Interviewer: The target is an avidin family protein from Paraburkholderia caballeronis: MKHDRLIAALVACACHASAGFAQTASALTKDELQRMLPGTTVVSTGIGGASHHWTNDAGGTFTATSDEMGRGRSSTAQGGWHVSDDGKYCVHVDWKRYTEDWCAPVVQTADGKYTLVQGGSAGAPTQIEISR

The starting nanobody, numbered sequentially along its chain: QVQLQESGGGLVQPGGSLRLSCAASGSISSDIIFGWYRQAPGKQRELVAAISSDGITDYADSVKGRFTISRDNAKNTVYLQMNSLKPEDTAVYYCTAQQPYAPLFYWGQGTQVTVSS

This is the structural model for those sequences.
């Protein structure tokens, strides 16, 4: 039963579409994100098996490390994170060659697993794991 | 932000070939990683091929020897040459890009590839 939800994140009426990606569960609220995110580690797997790790310091400082496609090339940067008034997880990181800057709603998909709901580009939401 | 536009999908018979293209625009770093993912009905999206900025490639086992990813850095364009197509390759193919150290993927809208008699 719990796995009967299909991938969600886009606001689409799922009442008669093909296998809908809409979730009946809402994105995490501002208060839920503020309780959950401080002191957490976030991990995602990128294109070609790249490993991305970052931490949400309780004071709003953000440290990120990444391994480019498992090639032993990695980088570390610092930045900031916060939860917006409308309940989005927001991140700003000044990498050596570009600035990472985004806000996204967060939807829980399983224990410890979440989706960052992106706007702008079509396609599937970004999957992440959050732990302490 | 990075915008991606795929082209080259269509209908093809088993054993046939298609060449997909994806043009990238926007705030593209020289280190950007490109990839192709696909999603068949009722299946999860899966990696097909990836290529680093310096040309290192990775392929799903199911396509090795049949598909070739390449990129033209001057045009910020990535290609997928698909040979010896099988019905199992039928899917929506998505071009994707990722800044090398960021978690967010940029995605195209997808192009349908259908392999059937």
């Amino acid at each position: 039963m719990k796995h009967d939800r299909l991938i969600a994140a886009l606001v689409a009426c799922a009442c008669h579409a093909s296998a809908g990606f809409a979730q009946t569960a809402s994105a995490l609220t501002k208060d839920e994100l503020q309780r959950m995110l401080p002191g957490t580690t976030v991990v995602s797997t990128g294109i070609g098996g790249a490993s991305h790790h970052w931490t949400n310091d309780a004071g709003g400082t953000f440290t990120a490390t990444s391994d480019e496609m498992g090639r032993g090339r990695s980088s570390t940067a610092q930045g900031g994170w916060h939860v917006s008034d409308d309940g989005k997880y927001c991140v700003h990181v000044d990498w050596k060659r570009y600035t990472e800057d985004w806000c996204a709603p967060v939807v829980q998909t399983a224990d410890g697993k979440y989706t960052l709901v992106q706007g702008g580009s079509a396609g599937a939401p970004t999957q992440i794991e959050i732990s302490r | 932000q990075v915008q991606l536009q795929e082209s080259g999908g269509g209908l093809v018979q088993p054993g046939g070939s298609l060449r997909l293209s994806c043009a990238a625009s926007g705030s593209i770093s020289s280190d950007i990683i490109f990839g192709w993912y696909r999603q068949a009905p009722g299946k999860q999206r899966e990696l097909v091929a990836a290529i680093s900025s310096d040309g290192i490639t990775d392929y799903a086992d199911s396509v090795k020897g049949r598909f070739t990813i390449s990129r033209d850095n001057a045009k910020n364009t990535v290609y997928l040459q698909m040979n010896s197509l099988k019905p199992e390759d039928t899917a929506v193919y998505y071009c994707t890009a990722q800044q090398p150290y960021a978690p967010l993927f940029y995605w195209g809208q997808g192009t349908q590839v259908t392999v059937s008699s």

Designer: All structures and outcomes here are computed predictions, with no binding measured.

Interviewer: Would I33V with L104I tighten or loosen the grip on the target?

Designer: Neither, the predictions suggest, so the starting design remains the current lead. In CDR1, Val33 keeps the target's Ile47 and adds Met69. In CDR3, Ile104 keeps the target's Trp102, Leu116 and Gln118 but loses Thr126. These similar hydrophobic side chains seem tolerated.

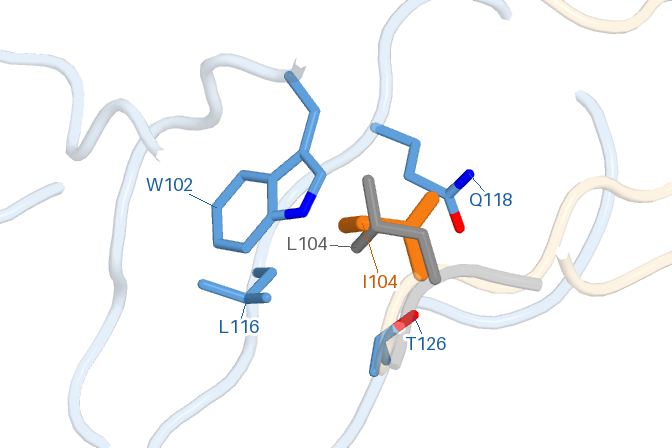
L104I beside target Trp102, Leu116, Gln118 and Thr126, with the old side chain gray, the new orange and the target blue. Dashes in these pictures mark polar contacts in a single prediction; the text follows the consensus of the predictions, so the two can differ.

Interviewer: Would you expect F34I with D58H to loosen the hold?

Designer: Yes, the predicted hold loosens greatly, and no reliable pose emerges. Binder Phe34 and Asp58 only graze the target's Ile47 and Gly48, so contacts don't explain this.

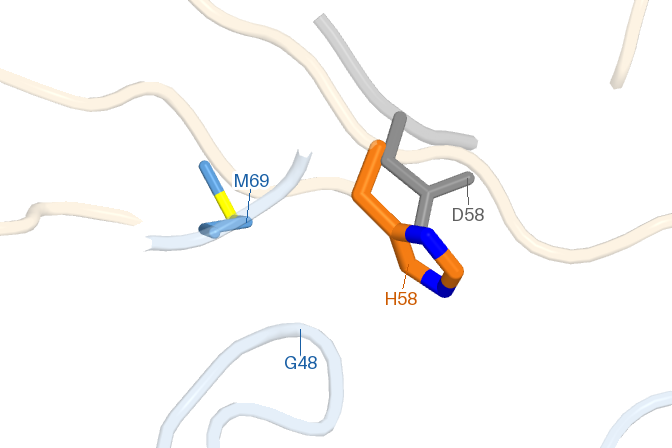
D58H beside target Gly48 and Met69.

Interviewer: True or false: G35Q with S53N boosts affinity.

Designer: False; predicted affinity drops sharply, with the pose uncertain. Binder Gly35 and Ser53 hardly reach the target's Ile47 and Glu68. Glutamine may not fit where glycine sits.

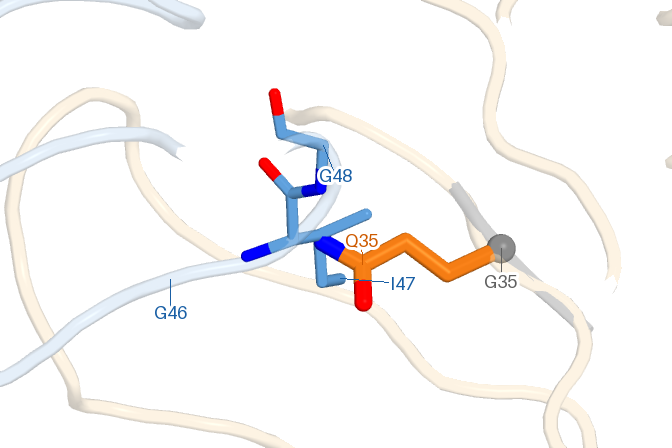
G35Q laid onto the earlier pose, near target Gly46, Ile47 and Gly48.

Interviewer: Does binding get worse or better with I33M and D54Y?

Designer: Worse, by prediction. Met33 trades the target's Ile47 for Met69. In CDR2, Asp54 pairs with the target's Arg71, a salt bridge that neutral tyrosine cannot make.

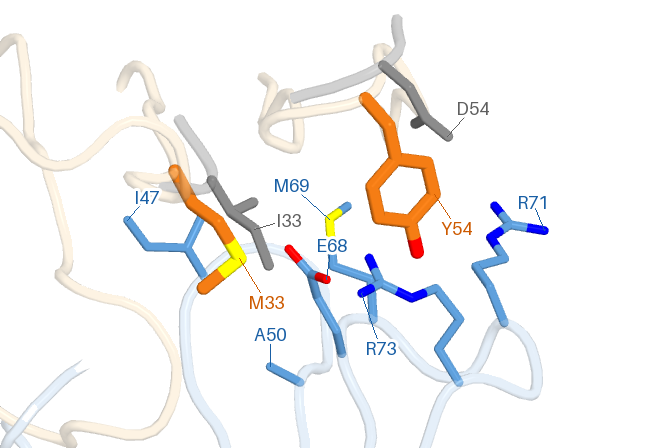
I33M and D54Y among target Ile47, Glu68, Met69, Arg71 and Arg73.

Interviewer: Any binding penalty from D31Y, P100V and Y106K?

Designer: Yes, a large predicted penalty, and no dependable pose. The changes remove Asp31's charge, which pairs with the target's Arg97, and the rigid Pro100 resting on its Tyr98. Either could matter; binder Tyr106 has no lasting contact to lose.

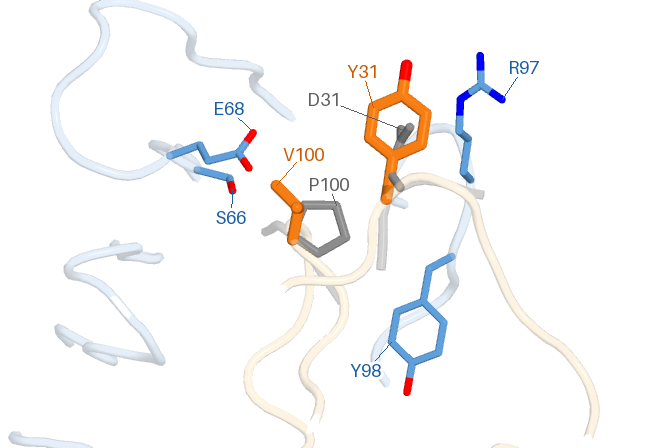
P100V and D31Y near target Ser66, Glu68, Arg97 and Tyr98.

Interviewer: Would I33W, Q99H and L104N tighten or loosen the grip?

Designer: Loosen it, in the model, leaving the pose unresolved. Binder Ile33 and Gln99 normally lie against the target's Ile47 and Tyr98. Polar Asn104 may poorly suit the target's hydrophobic Trp102 and Leu116.

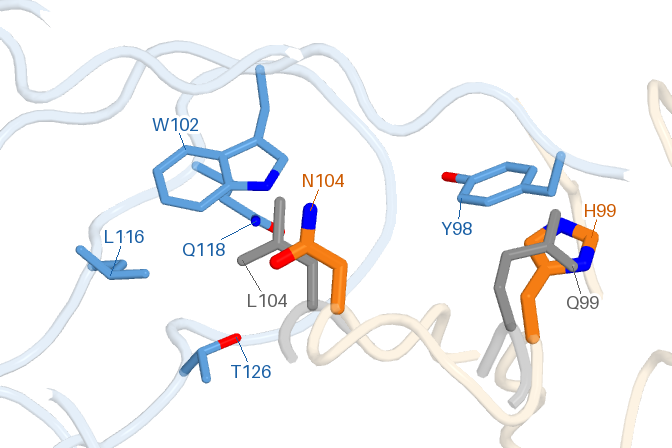
L104N and Q99H near target Tyr98, Trp102 and Leu116.

Interviewer: Would you expect Q98V with L104Y to loosen the hold?

Designer: Yes, severely, the model says, with no trustworthy pose. Valine lacks the amide with which Gln98 hydrogen-bonds to the target's Ile47 backbone, and tyrosine may crowd leucine's place by the target's Trp102.

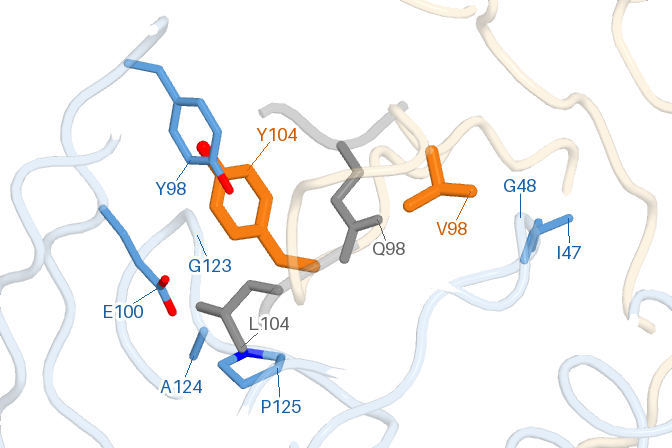
L104Y and Q98V near target Ile47, Tyr98 and Glu100.

Interviewer: True or false: A102S with P103I boosts affinity.

Designer: True; predicted affinity rises greatly, and this becomes the current lead. Ser102 adds a hydrogen bond to the target's Glu100, which alanine merely touches. Ile103 keeps proline's contacts with the target's Trp54 and Trp102 and extends to Ser44, His52 and Leu116, apparently filling this aromatic patch better. Its backbone, now carrying the NH that proline lacks, also bonds to Glu100. The two changes share the credit.

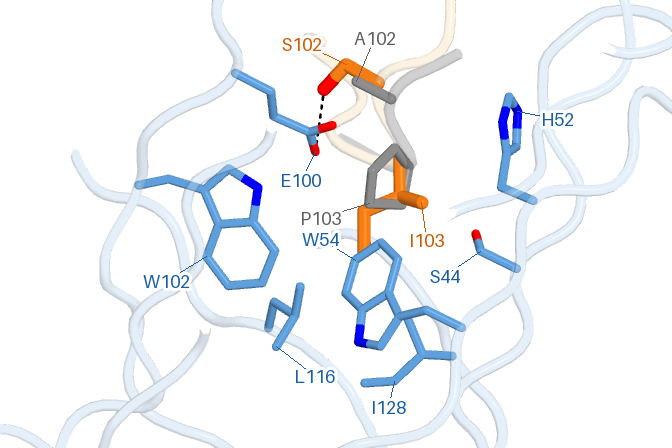
P103I and A102S among target Ser44, His52, Trp54, Glu100 and Trp102.

Interviewer: Is binding worse or better with F34L, L104F and F105Y?

Designer: Much worse, as modelled. Phe104 touches more of the target, and Tyr105 bonds to the target's backbone from Thr45 to Ile47. But Phe105's backbone bonds to the target's Gln118 and Thr126 vanish, as does Ile103's to Glu100, suggesting that CDR3 shifts. Leu34 makes no stable contact.

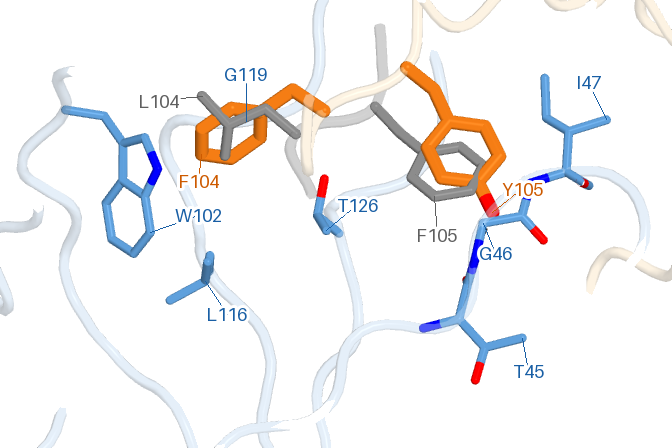
F105Y and L104F near target Thr45, Gly46, Ile47 and Trp102.

Interviewer: Any penalty from A97G with P100A?

Designer: Yes, a predicted penalty. Ala100 gains a backbone bond to the target's Tyr98, but binder Thr96 leaves the target's Ile47, and Phe105 loses its bond to Thr126. Both changes may make CDR3 floppier.

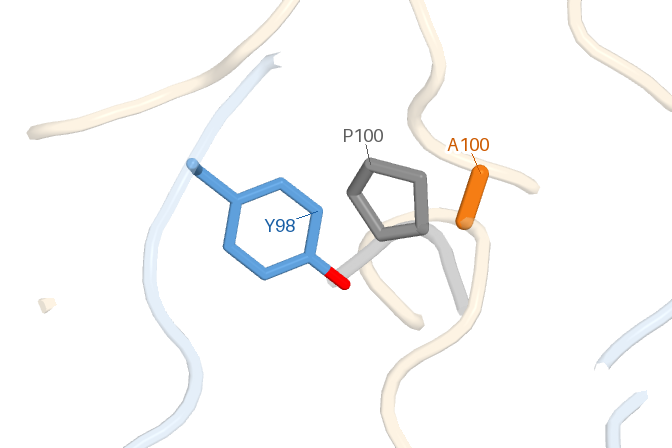
P100A beside target Tyr98.

Interviewer: Would G35Y with L104R tighten or loosen the grip?

Designer: Loosen it drastically, by prediction, with no settled pose. Tyrosine adds bulk at a glycine near the target's Ile47, while arginine brings charge where leucine meets the target's Trp102. Either may be disruptive.

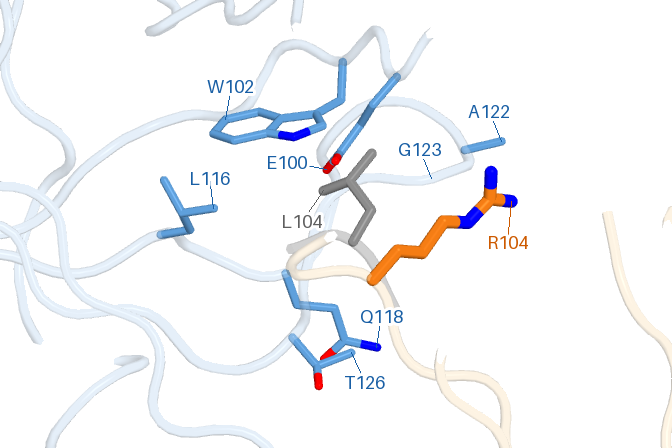
L104R near target Glu100, Trp102, Leu116 and Gln118.

Interviewer: Would you expect G35W with I103W to loosen the hold?

Designer: Yes, the computed hold is far looser and the pose unclear. Ile103 already nestles among the target's His52, Trp54 and Trp102, so tryptophan may overfill that space. Enlarging Gly35 could equally be responsible.

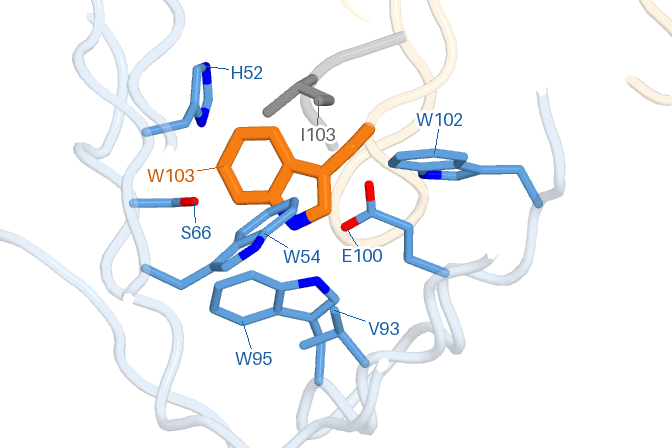
I103W laid onto the earlier pose, among target His52, Trp54 and Trp102.

Interviewer: True or false: I33Q, D54W and Y101Q boost affinity.

Designer: False; predicted affinity goes down. Gln101 keeps tyrosine's backbone bonds but loses the target's Glu68 and Ser75. Trp54 rests on the target's Arg71 without aspartate's salt bridge, and polar Gln33 only brushes the target's Ile47.

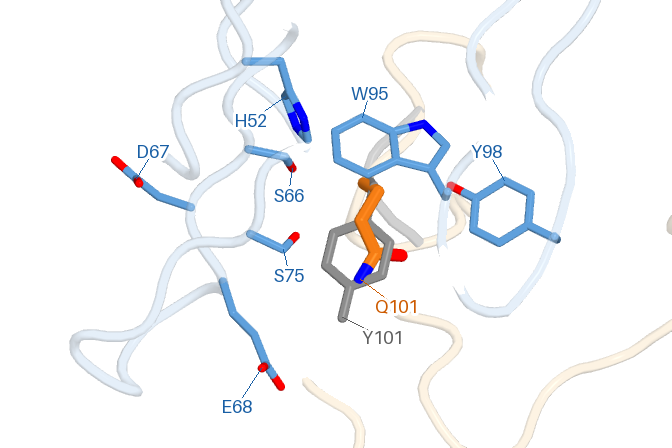
Y101Q among target Ser66, Glu68, Ser75 and Trp95.

Interviewer: Is binding worse or better with Y101H, F105Y and Y106F?

Designer: Worse, the model suggests. Like glutamine, His101 keeps the target's Ser66 and Trp95 but misses Glu68 and Ser75, so tyrosine's reach may matter. Tyr105 adds bonds to the target's backbone without rescuing the variant, and Phe106 stays peripheral.

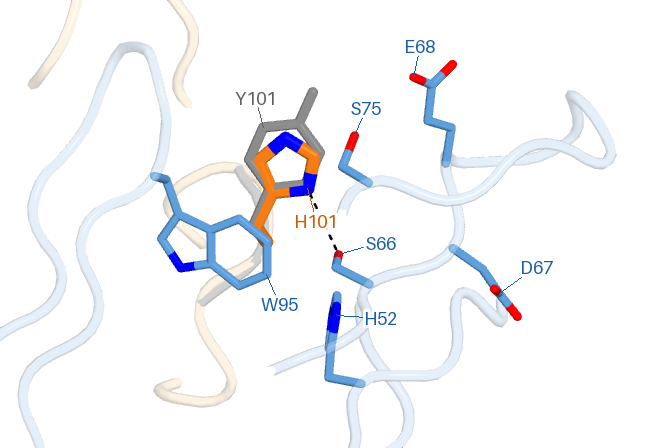
Y101H among target Ser66, Glu68, Ser75 and Trp95.

Interviewer: Any penalty from A50Y, I51V and F105W?

Designer: Yes, a penalty is predicted. In CDR2, Tyr50 spreads from the target's Met69 to Ile47 and Gly48, while Val51 loses touch. Trp105 reaches over the target's Thr126, but the backbone bond to Gln118 goes, as does Tyr101's to the target's Ser66. Added bulk may unseat CDR3.

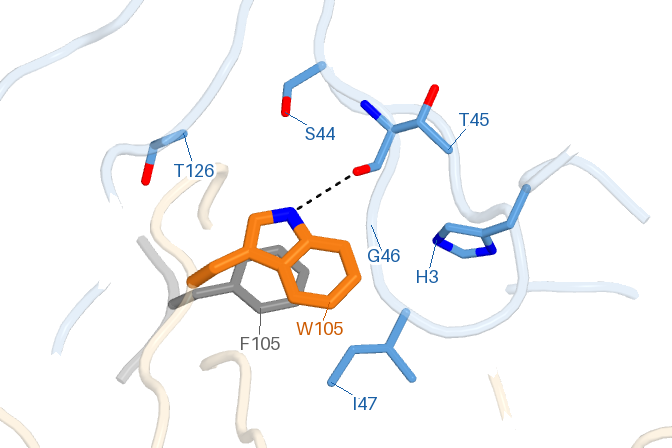
F105W near target Thr45, Gly46, Ile47 and Thr126.

Interviewer: Would F34Y, I103P and F105W tighten or loosen the grip?

Designer: Loosen it greatly, as computed. Pro103 gives up the target's Ser44 and His52 and the backbone bond to Glu100. Trp105 keeps both of phenylalanine's backbone bonds and Tyr34 remains marginal, so proline is the likeliest cause.

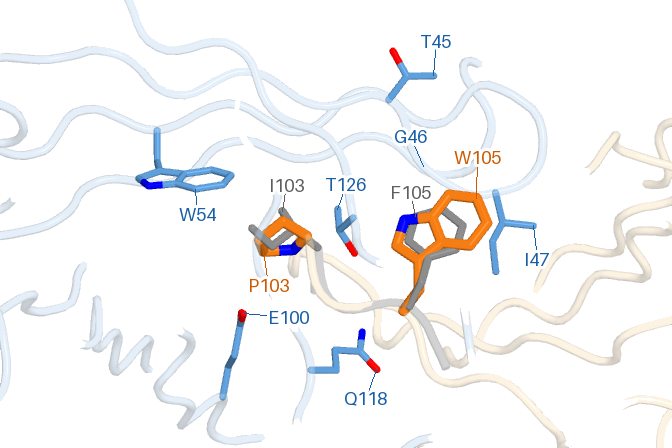
I103P and F105W near target Ile47, Trp54, Glu100 and Thr126.

Interviewer: Would you expect S52D, D58K and F105M to loosen the hold?

Designer: No, the predicted hold tightens, making this the current lead. Asp52 takes over the salt bridge to the target's Arg71 from binder Asp54, despite sitting near the like-charged Glu68. Aspartate at 58 only skims the target's Gly48 and Met69, whereas the longer Lys58 hydrogen-bonds to both backbones. Flexible Met105 retains the target's Gly46 and Ile47 and the backbone bonds to Gln118 and Thr126. No variant separates these contributions.

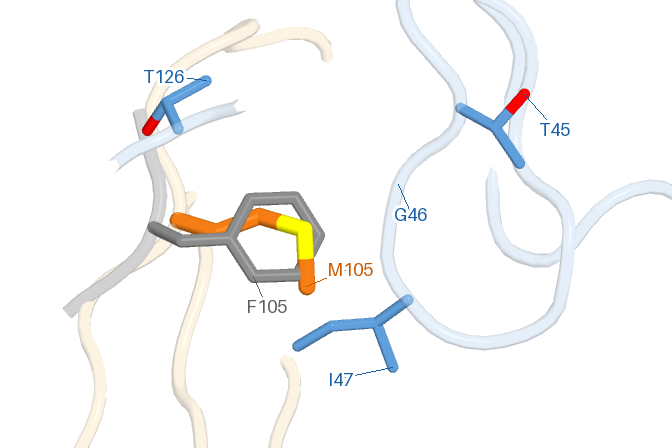
F105M beside target Thr45, Gly46, Ile47 and Thr126.

Interviewer: True or false: D52N, I103P and M105W boost affinity.

Designer: False; predicted affinity falls steeply. Neutral Asn52 forfeits the salt bridge to the target's Arg71, and Pro103 again loses the target's Ser44 and His52. Trp105 adds contacts with the target's Thr45 and Thr126, apparently too little to compensate.

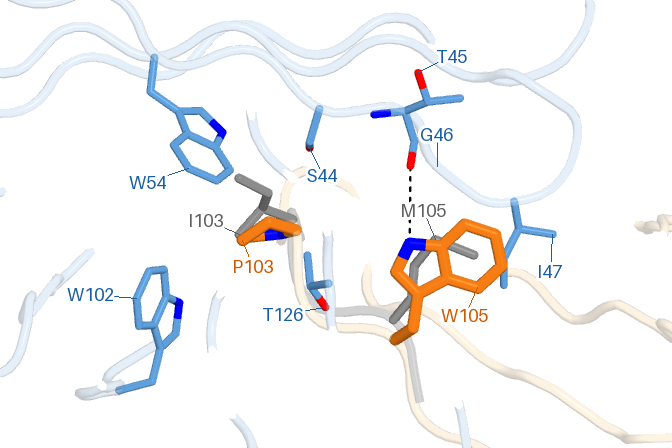
I103P and M105W near target Ser44, Ile47, Trp54 and Trp102.

Interviewer: Which design comes out best?

Designer: The one carrying S52D, D58K, A102S, P103I and F105M, predicted with a confident interface to bind far better than the start: QVQLQESGGGLVQPGGSLRLSCAASGSISSDIIFGWYRQAPGKQRELVAAIDSDGITKYADSVKGRFTISRDNAKNTVYLQMNSLKPEDTAVYYCTAQQPYSILMYWGQGTQVTVSS

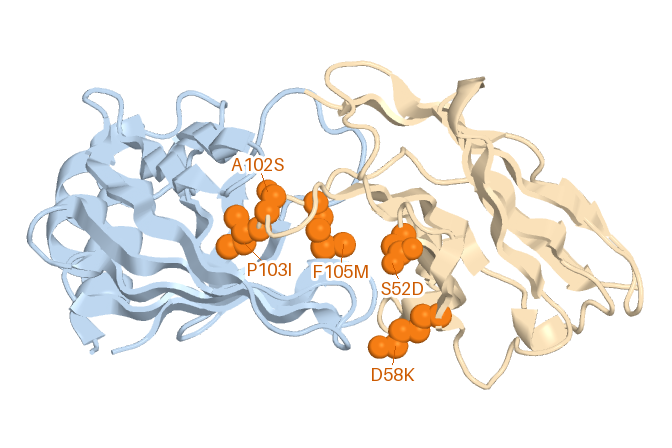
The final complex, with the target pale blue, the binder pale orange and the changed side chains as orange spheres.

Interviewer: What does this target want from a binder?

Designer: The predictions favor an interface centered on CDR3: tyrosine at 101 against the target's Ser75 and Trp95, a small hydrogen-bond donor at 102 for Glu100, and branched hydrophobic residues at 103 and 104 against the Trp54 and Trp102 patch. Methionine at 105 suits the target's Gly46 and Ile47 while preserving backbone bonds, and glutamine at 98 bonds to Ile47's backbone. Around these, the model favors aspartates at 31 and 52 for the target's Arg97 and Arg71, and lysine at 58 for its Gly48 and Met69 backbones.

It disfavors variants that enlarge Gly35, restore proline at 103, shorten Tyr101, put polar or aromatic residues at 104, or place tyrosine or tryptophan at 105. These changes all come bundled with others, so each warning is an inference.